The binder covers a surface of the target built around an exposed β-strand edge, with two tryptophans at one end, a hydrophobic patch alongside and charged residues around the rim. The target is a PI3K/PI4K catalytic domain-containing protein from an Acidobacteriota bacterium.

Target: MKFADGRTEVNFVDSYKYNLAAYALAELIGFDDMMPVYVERKVDGKTGSLSWWLPVKMDDVERMSKKIEPPDKDSWNNQMYKIRVFDNLVYDTDPNLTNVLIGEDWKLWRVDFSRGFRTFKEVKDPKDLVRCDRQLLEKLKALNANDLTEKTKGYLTKDEVKGVMARRDKIVERFQKLIAEKGENEVLY

Starting minibinder, 63 residues: MIWDIDEASFRHPESDSPSAIIASLLAAGFEVSIHRDDDKNEIFLFFERNGTIVPFRFKYEPD

The predicted pose of the binder on its target:
Amino acid sequence: MKFADGRTEVNFVDSYKYNLAAYALAELIGFDDMMPVYVERKVDGKTGSLSWWLPVKMDDVERMSKKIEPPDKDSWNNQMYKIRVFDNLVYDTDPNLTNVLIGEDWKLWRVDFSRGFRTFKEVKDPKDLVRCDRQLLEKLKALNANDLTEKTKGYLTKDEVKGVMARRDKIVERFQKLIAEKGENEVLY
Amino acid sequence: MIWDIDEASFRHPESDSPSAIIASLLAAGFEVSIHRDDDKNEIFLFFERNGTIVPFRFKYEPD
């Protein structure tokens, strides 16, 4: 981000379309309960993504700086595991903890995907893939390219869809390897 | 499903469309103000009534 007038730099990809793609993908795999609804709308003559500004107590950067610990560490960890899986799936190039919002009930929300969906076939942060929600893993296995293409039509390119599918394969392979090494109950929850 | 403006939960997919929520807020007499952040290509919409503020974020691409 380098220009005072709000425009993205030519060699930098930052688009509202990736919020819409992220929401579509989240619906396919059951992650949408951890993010705001994004809809495409025209506001003041501009086309973009519209979402709620969630009523939260703080973001995760603020929590860490103030050294506030979650009251239920298992619940916190289970939510963060889901966020890390989704972030690796979309290849978020800006691992910014200001995009992890904390609600009053300590529910976590992942927001702002405008820099996601790079076409790399490897996951960005495989060290973060240590545990996975059972239903999320089953939904990842079931995700198919045709459904993703149709649900993200107009938002993702063919190469961006291929990137998601390749990273999906890597995420499933990672958890299958962990299960083989540590046992199902140590990896899935 | 009954949408409830007085609750903090705007997360139910079918009832949680930002556009439908905005229409309900306007019908309930909320006043809107607009705030631009041209550096980030964002517009913030604040719906306010009797000290209650319901904010929305809009991300766009430059012309």

Every structure and binding outcome here is computed, not measured. At the start, the binder's fifth strand pairs with target S49, S51 and W53 through backbone hydrogen bonds. Each round edits the best binder so far, called the reference.

## Round 1: Position 39

Binder D39 sits in a loop, with no lasting target contact. How would you characterise the outcome of D to H at position 39?

Prediction: Essentially unchanged binding, so D39 stays. Histidine finds no steady partner either, which probably explains the indifference.

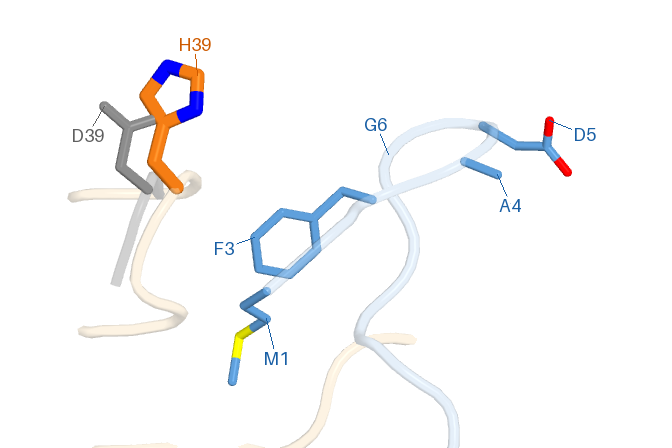
D to H at position 39, with the old side chain gray, the new one orange and target M1, F3, A4, D5 and G6 blue. Throughout, dashed lines are the polar contacts of just the one model drawn; only those that persist from model to model count as bonds in the text.

## Round 2: Position 44

On the binder's fourth strand, F44 rests against target W53. Is binding better after F to V at position 44?

Prediction: No, far worse. The variant cannot be placed reliably on the target. Valine may be too short to reach the tryptophan.

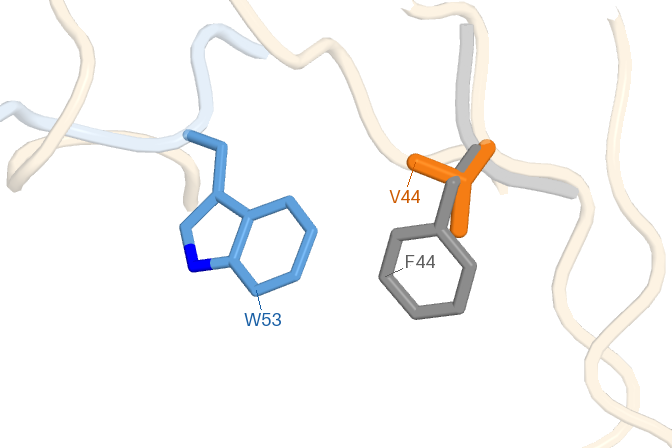
F to V at position 44, overlaid on the reference pose beside target W53.

## Round 3: Position 58

Binder F58, on the pairing strand, touches target R41, V43 and K46 through L50. What effect does F to L at position 58 have on binding?

Prediction: Positive, and L58 joins the reference. Leucine keeps target R41, V43, G48 and L50. Binder I43 and L45 now reach target K46 and V43 respectively, and binder D63 forms a salt bridge with that lysine. The smaller side chain may let its neighbours settle closer.

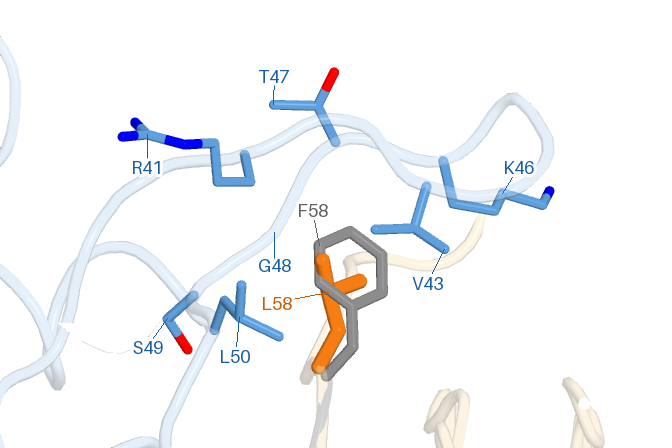
F to L at position 58, among target R41, V43 and K46 through L50.

## Round 4: Position 61

In the binder's tail, E61 hydrogen-bonds to target S15 and touches Y16. How does binding fare with E to D at position 61?

Prediction: It improves, and D61 is kept. Aspartate preserves those contacts and adds a hydrogen bond to the backbone of target Y16, suggesting that its shorter reach fits better.

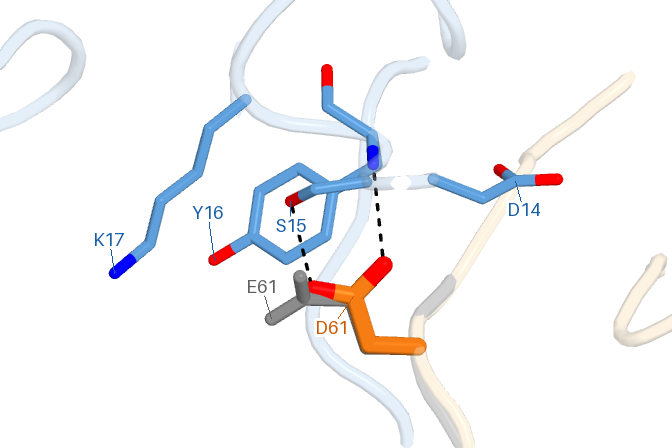
E to D at position 61, beside target D14 through K17.

## Round 5: Positions 36 and 58

Binder R36, on the third strand, forms a salt bridge with target D44 near the like-charged K46, while binder L58 covers target V43 and L50. Is binding better after R to Q at position 36 plus L to Q at position 58?

Prediction: No, it's worse. Binder Q36 loses the salt bridge, while Q58 hydrogen-bonds to the target backbone at R41 and K46. Either the lost charge or a polar group on a greasy patch could be responsible.

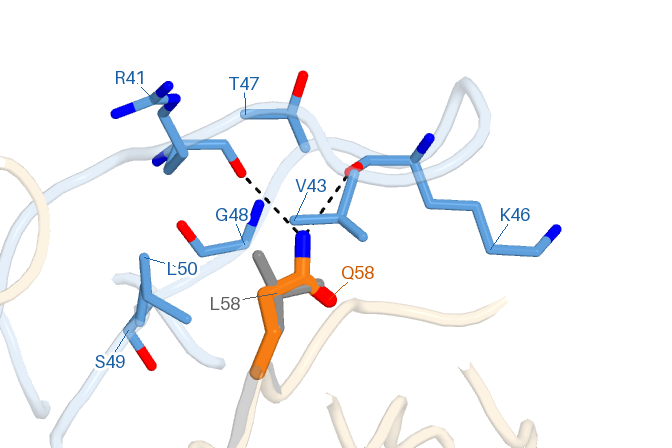
L to Q at position 58, among target R41, V43 and K46 through L50.

## Round 6: Position 58

Binder L58 nestles among target R41, V43 and G48 through L50. What's the effect of L to Y at position 58?

Prediction: Strongly negative. Tyrosine hydrogen-bonds to the target backbone, but the binder shifts and loses its salt bridge to target D44. A compact, nonpolar side chain seems to suit this spot best.

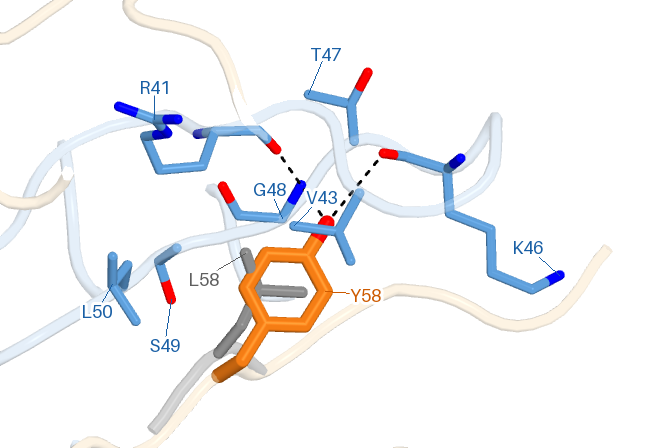
L to Y at position 58, among target R41, V43 and K46 through L50.

## Round 7: Positions 19 and 36

S19, in the binder's helix, hydrogen-bonds to target R41, and binder R36 lies by target D44 and K46. What is the outcome of S to N at position 19 with R to K at position 36?

Prediction: Improved binding, and both edits carry forward. Binder N19 retains the hydrogen bond, while K36 only grazes its two partners. Better bond geometry or less repulsion from target K46 might help, but the edits cannot be judged separately.

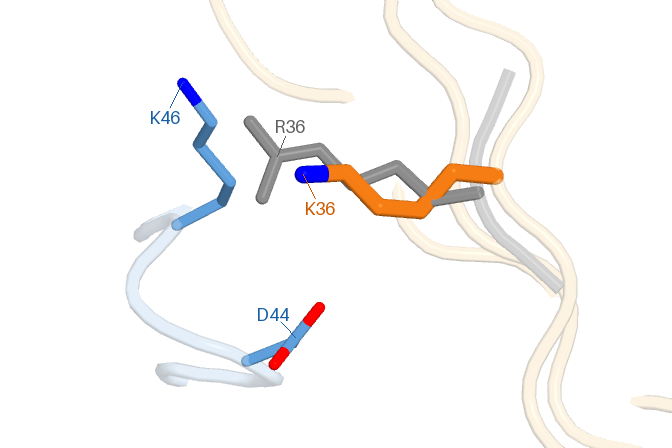
R to K at position 36, near target D44 and K46.

## Round 8: Position 8

On the binder's second strand, A8 just brushes target W52. Is binding better after A to V at position 8?

Prediction: Better, yes, and V8 enters the reference. Valine makes no steady contact itself, but binder M1 now meets target K107, and binder W3 meets target P55 and W109. The benefit may be indirect, through repositioning of the first strand.

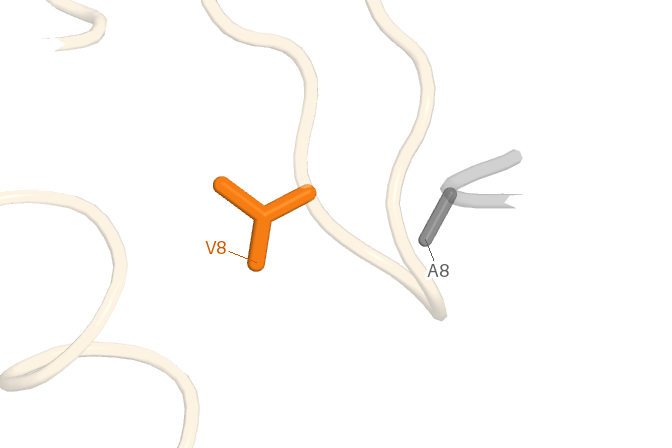
A to V at position 8, with the old binder overlaid on the new pose and no target residue near enough to draw.

## Round 9: Position 55

Binder P55, on the pairing strand, leans on target W53 and shares a backbone hydrogen bond with it. How would you describe binding after P to V at position 55?

Prediction: Impaired. Valine keeps both interactions, so local contacts don't explain it. Farther away, the binder's first strand lets go of target K107 and W109.

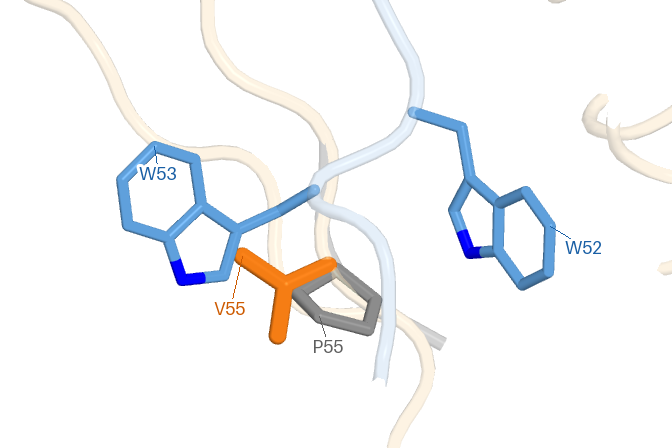
P to V at position 55, beside target W52 and W53.

## Round 10: Position 44

Binder F44 lies against target W53. What does F to W at position 44 do to binding?

Prediction: The effect is sharply negative. The binder shifts, leaving its new tryptophan without a steady partner. The larger ring may not fit where phenylalanine does.

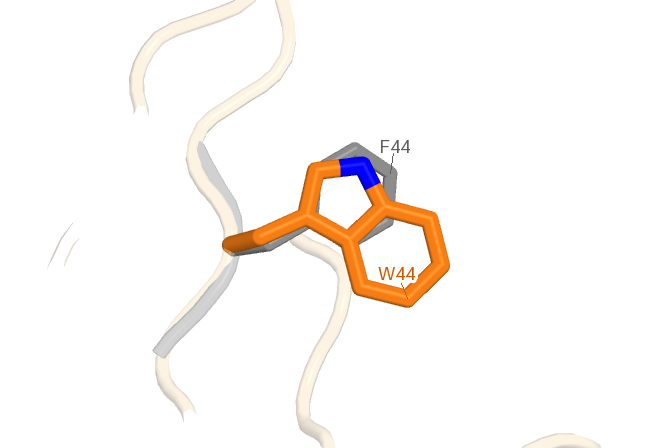
F to W at position 44, with the old binder overlaid on the new pose and no target residue near enough to draw.

## Round 11: Position 60

Y60, in the binder's tail, touches target K46. Does Y to Q at position 60 make binding better?

Prediction: No, much worse. Glutamine still touches the lysine, but perhaps covers its hydrocarbon stem less well than a flat ring does.

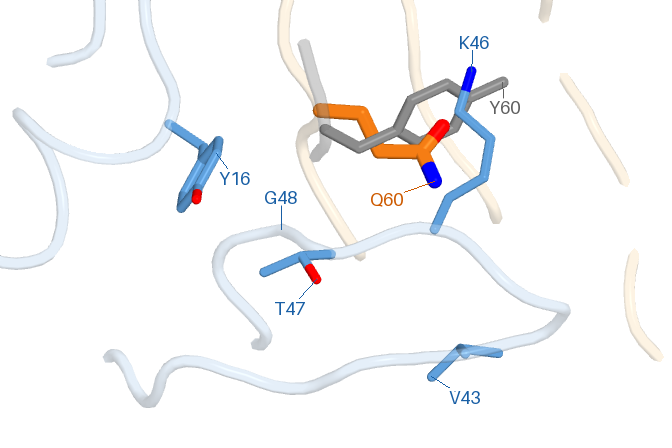
Y to Q at position 60, near target Y16, V43 and K46 through G48.

## Round 12: Positions 18 and 61

P18, in the binder's helix, contacts target V37, V39, L50 and S51, and binder D61 bonds to target S15 and Y16. What comes of P to G at position 18 with D to E at position 61?

Prediction: Greatly impaired binding. Glycine only skims target V37, and glutamate loses the bond to target Y16's backbone. Both plausibly contribute, though only glutamate has been compared alone, in round 4.

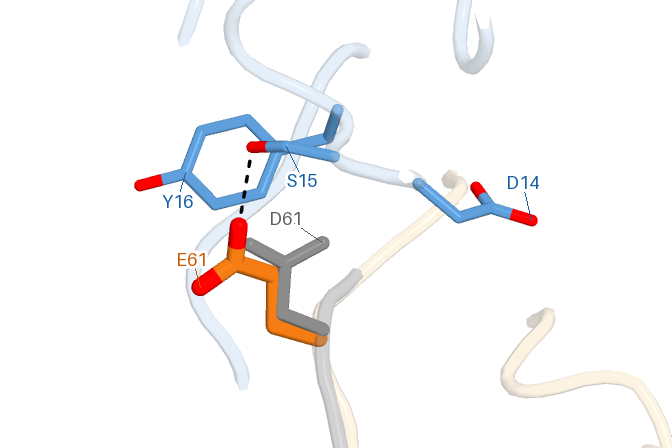
D to E at position 61, beside target D14, S15 and Y16.

## Round 13: Position 19

Binder N19 hydrogen-bonds to target R41. Is binding better after N to Q at position 19, or not?

Prediction: It's far worse. Glutamine touches target V39 and R41 but loses the hydrogen bond. It probably overshoots a position that serine and asparagine both reach.

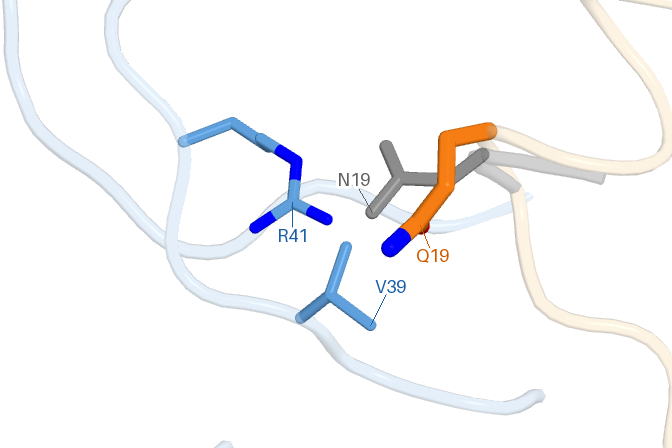
N to Q at position 19, beside target V39 and R41.

## Round 14: Position 60

Binder Y60 rests on target K46. What's the effect of Y to S at position 60?

Prediction: Strongly negative. Serine makes only glancing contact with that lysine and nearby residues, again suggesting that the broad ring matters.

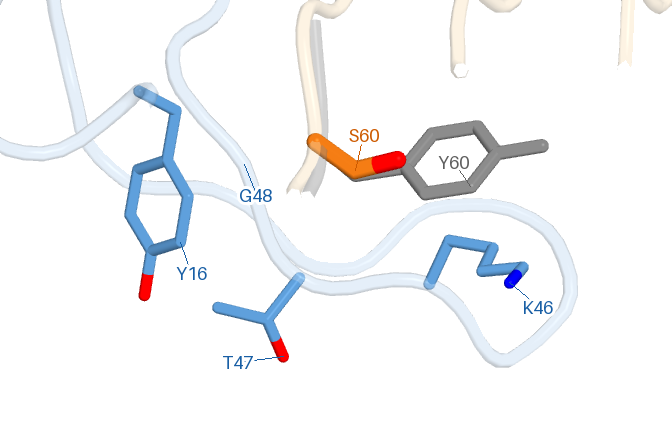
Y to S at position 60, near target Y16 and K46 through G48.

## Round 15: Positions 44 and 46

Binder F44 and F46 both meet target W53 from the fourth strand. How does binding fare with F to L at position 44 plus F to Y at position 46?

Prediction: It is badly impaired. Leucine still contacts the tryptophan, but tyrosine hardly does. The paired phenylalanines likely fit it better, though the blame cannot be divided.

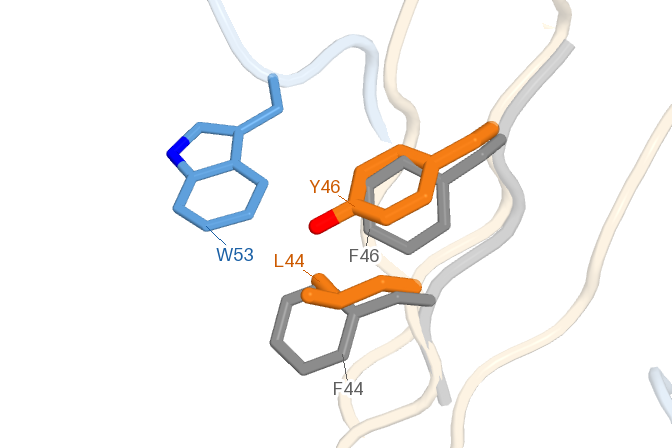
F to L at position 44 and F to Y at position 46, beside target W53.

## Round 16: Position 59

Binder K59 pairs with the backbone of target S49, forms a salt bridge with target D14 and touches target Y16 and S114. Is binding better after K to W at position 59?

Prediction: No, worse. Tryptophan keeps the backbone pairing and spreads over target D14 through Y16 and S114, but this apparently cannot replace the charge pair.

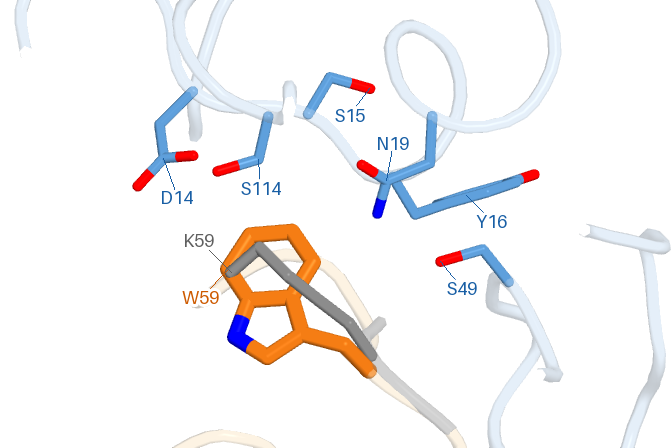
K to W at position 59, among target D14, S15, Y16, N19, S49 and S114.

## Round 17: Position 12

H12, on the binder's second strand, hydrogen-bonds to the target backbone at D32 and M35 and touches target D33, P36 and W109. What effect does H to L at position 12 have?

Prediction: A very negative one. Leucine holds no steady contact, probably because its side chain cannot make those hydrogen bonds. The first strand also releases target K107 and W109, though many unrelated edits share that loss.

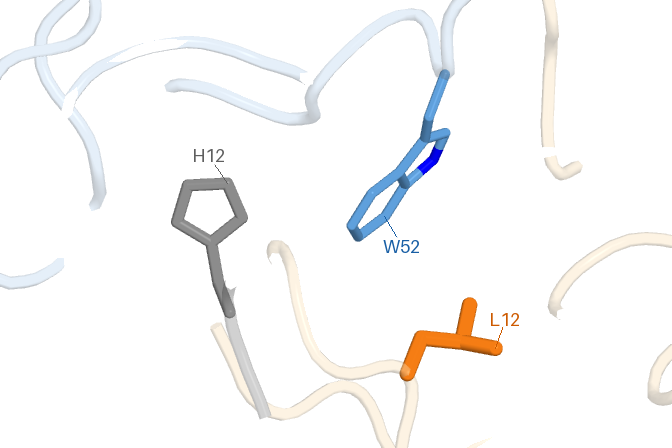
H to L at position 12, with the old binder overlaid on the new pose near target W52.

## What the predictions favor

The best design is the round 8 reference, predicted to bind far better than the start. It carries A to V at position 8, S to N at 19, R to K at 36, F to L at 58 and E to D at 61.

Final binder: MIWDIDEVSFRHPESDSPNAIIASLLAAGFEVSIHKDDDKNEIFLFFERNGTIVPFRLKYDPD

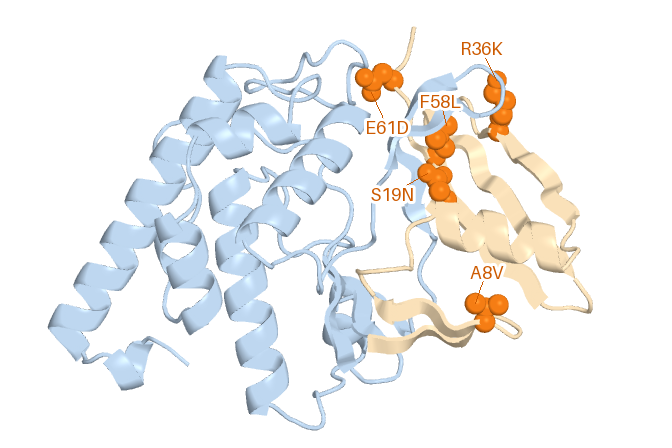
The final complex, with the target pale blue, the binder pale orange and side chains changed from the start as orange spheres.

The predictions favor a binder that pairs a strand with target S49 through W53 and surrounds it with closely fitted side chains. That means leucine at 58 and probably proline at 18 on the hydrophobic patch, phenylalanine at 44 and probably 46 against target W53, and tyrosine at 60 on target K46. Valine at 8 seems to help from outside the interface.

Around the rim, they favor histidine at 12 and aspartate at 61 bonding to the target backbone, a short polar residue at 19 for target R41, and positive charges at 59 and perhaps 36 for target D14 and D44. They discourage resizing 44, putting bulky or polar groups at 58, lengthening 19 or 61, replacing the proline at 55 or the ring at 60, and trading the polar interactions at 12 or 59 for hydrophobic bulk.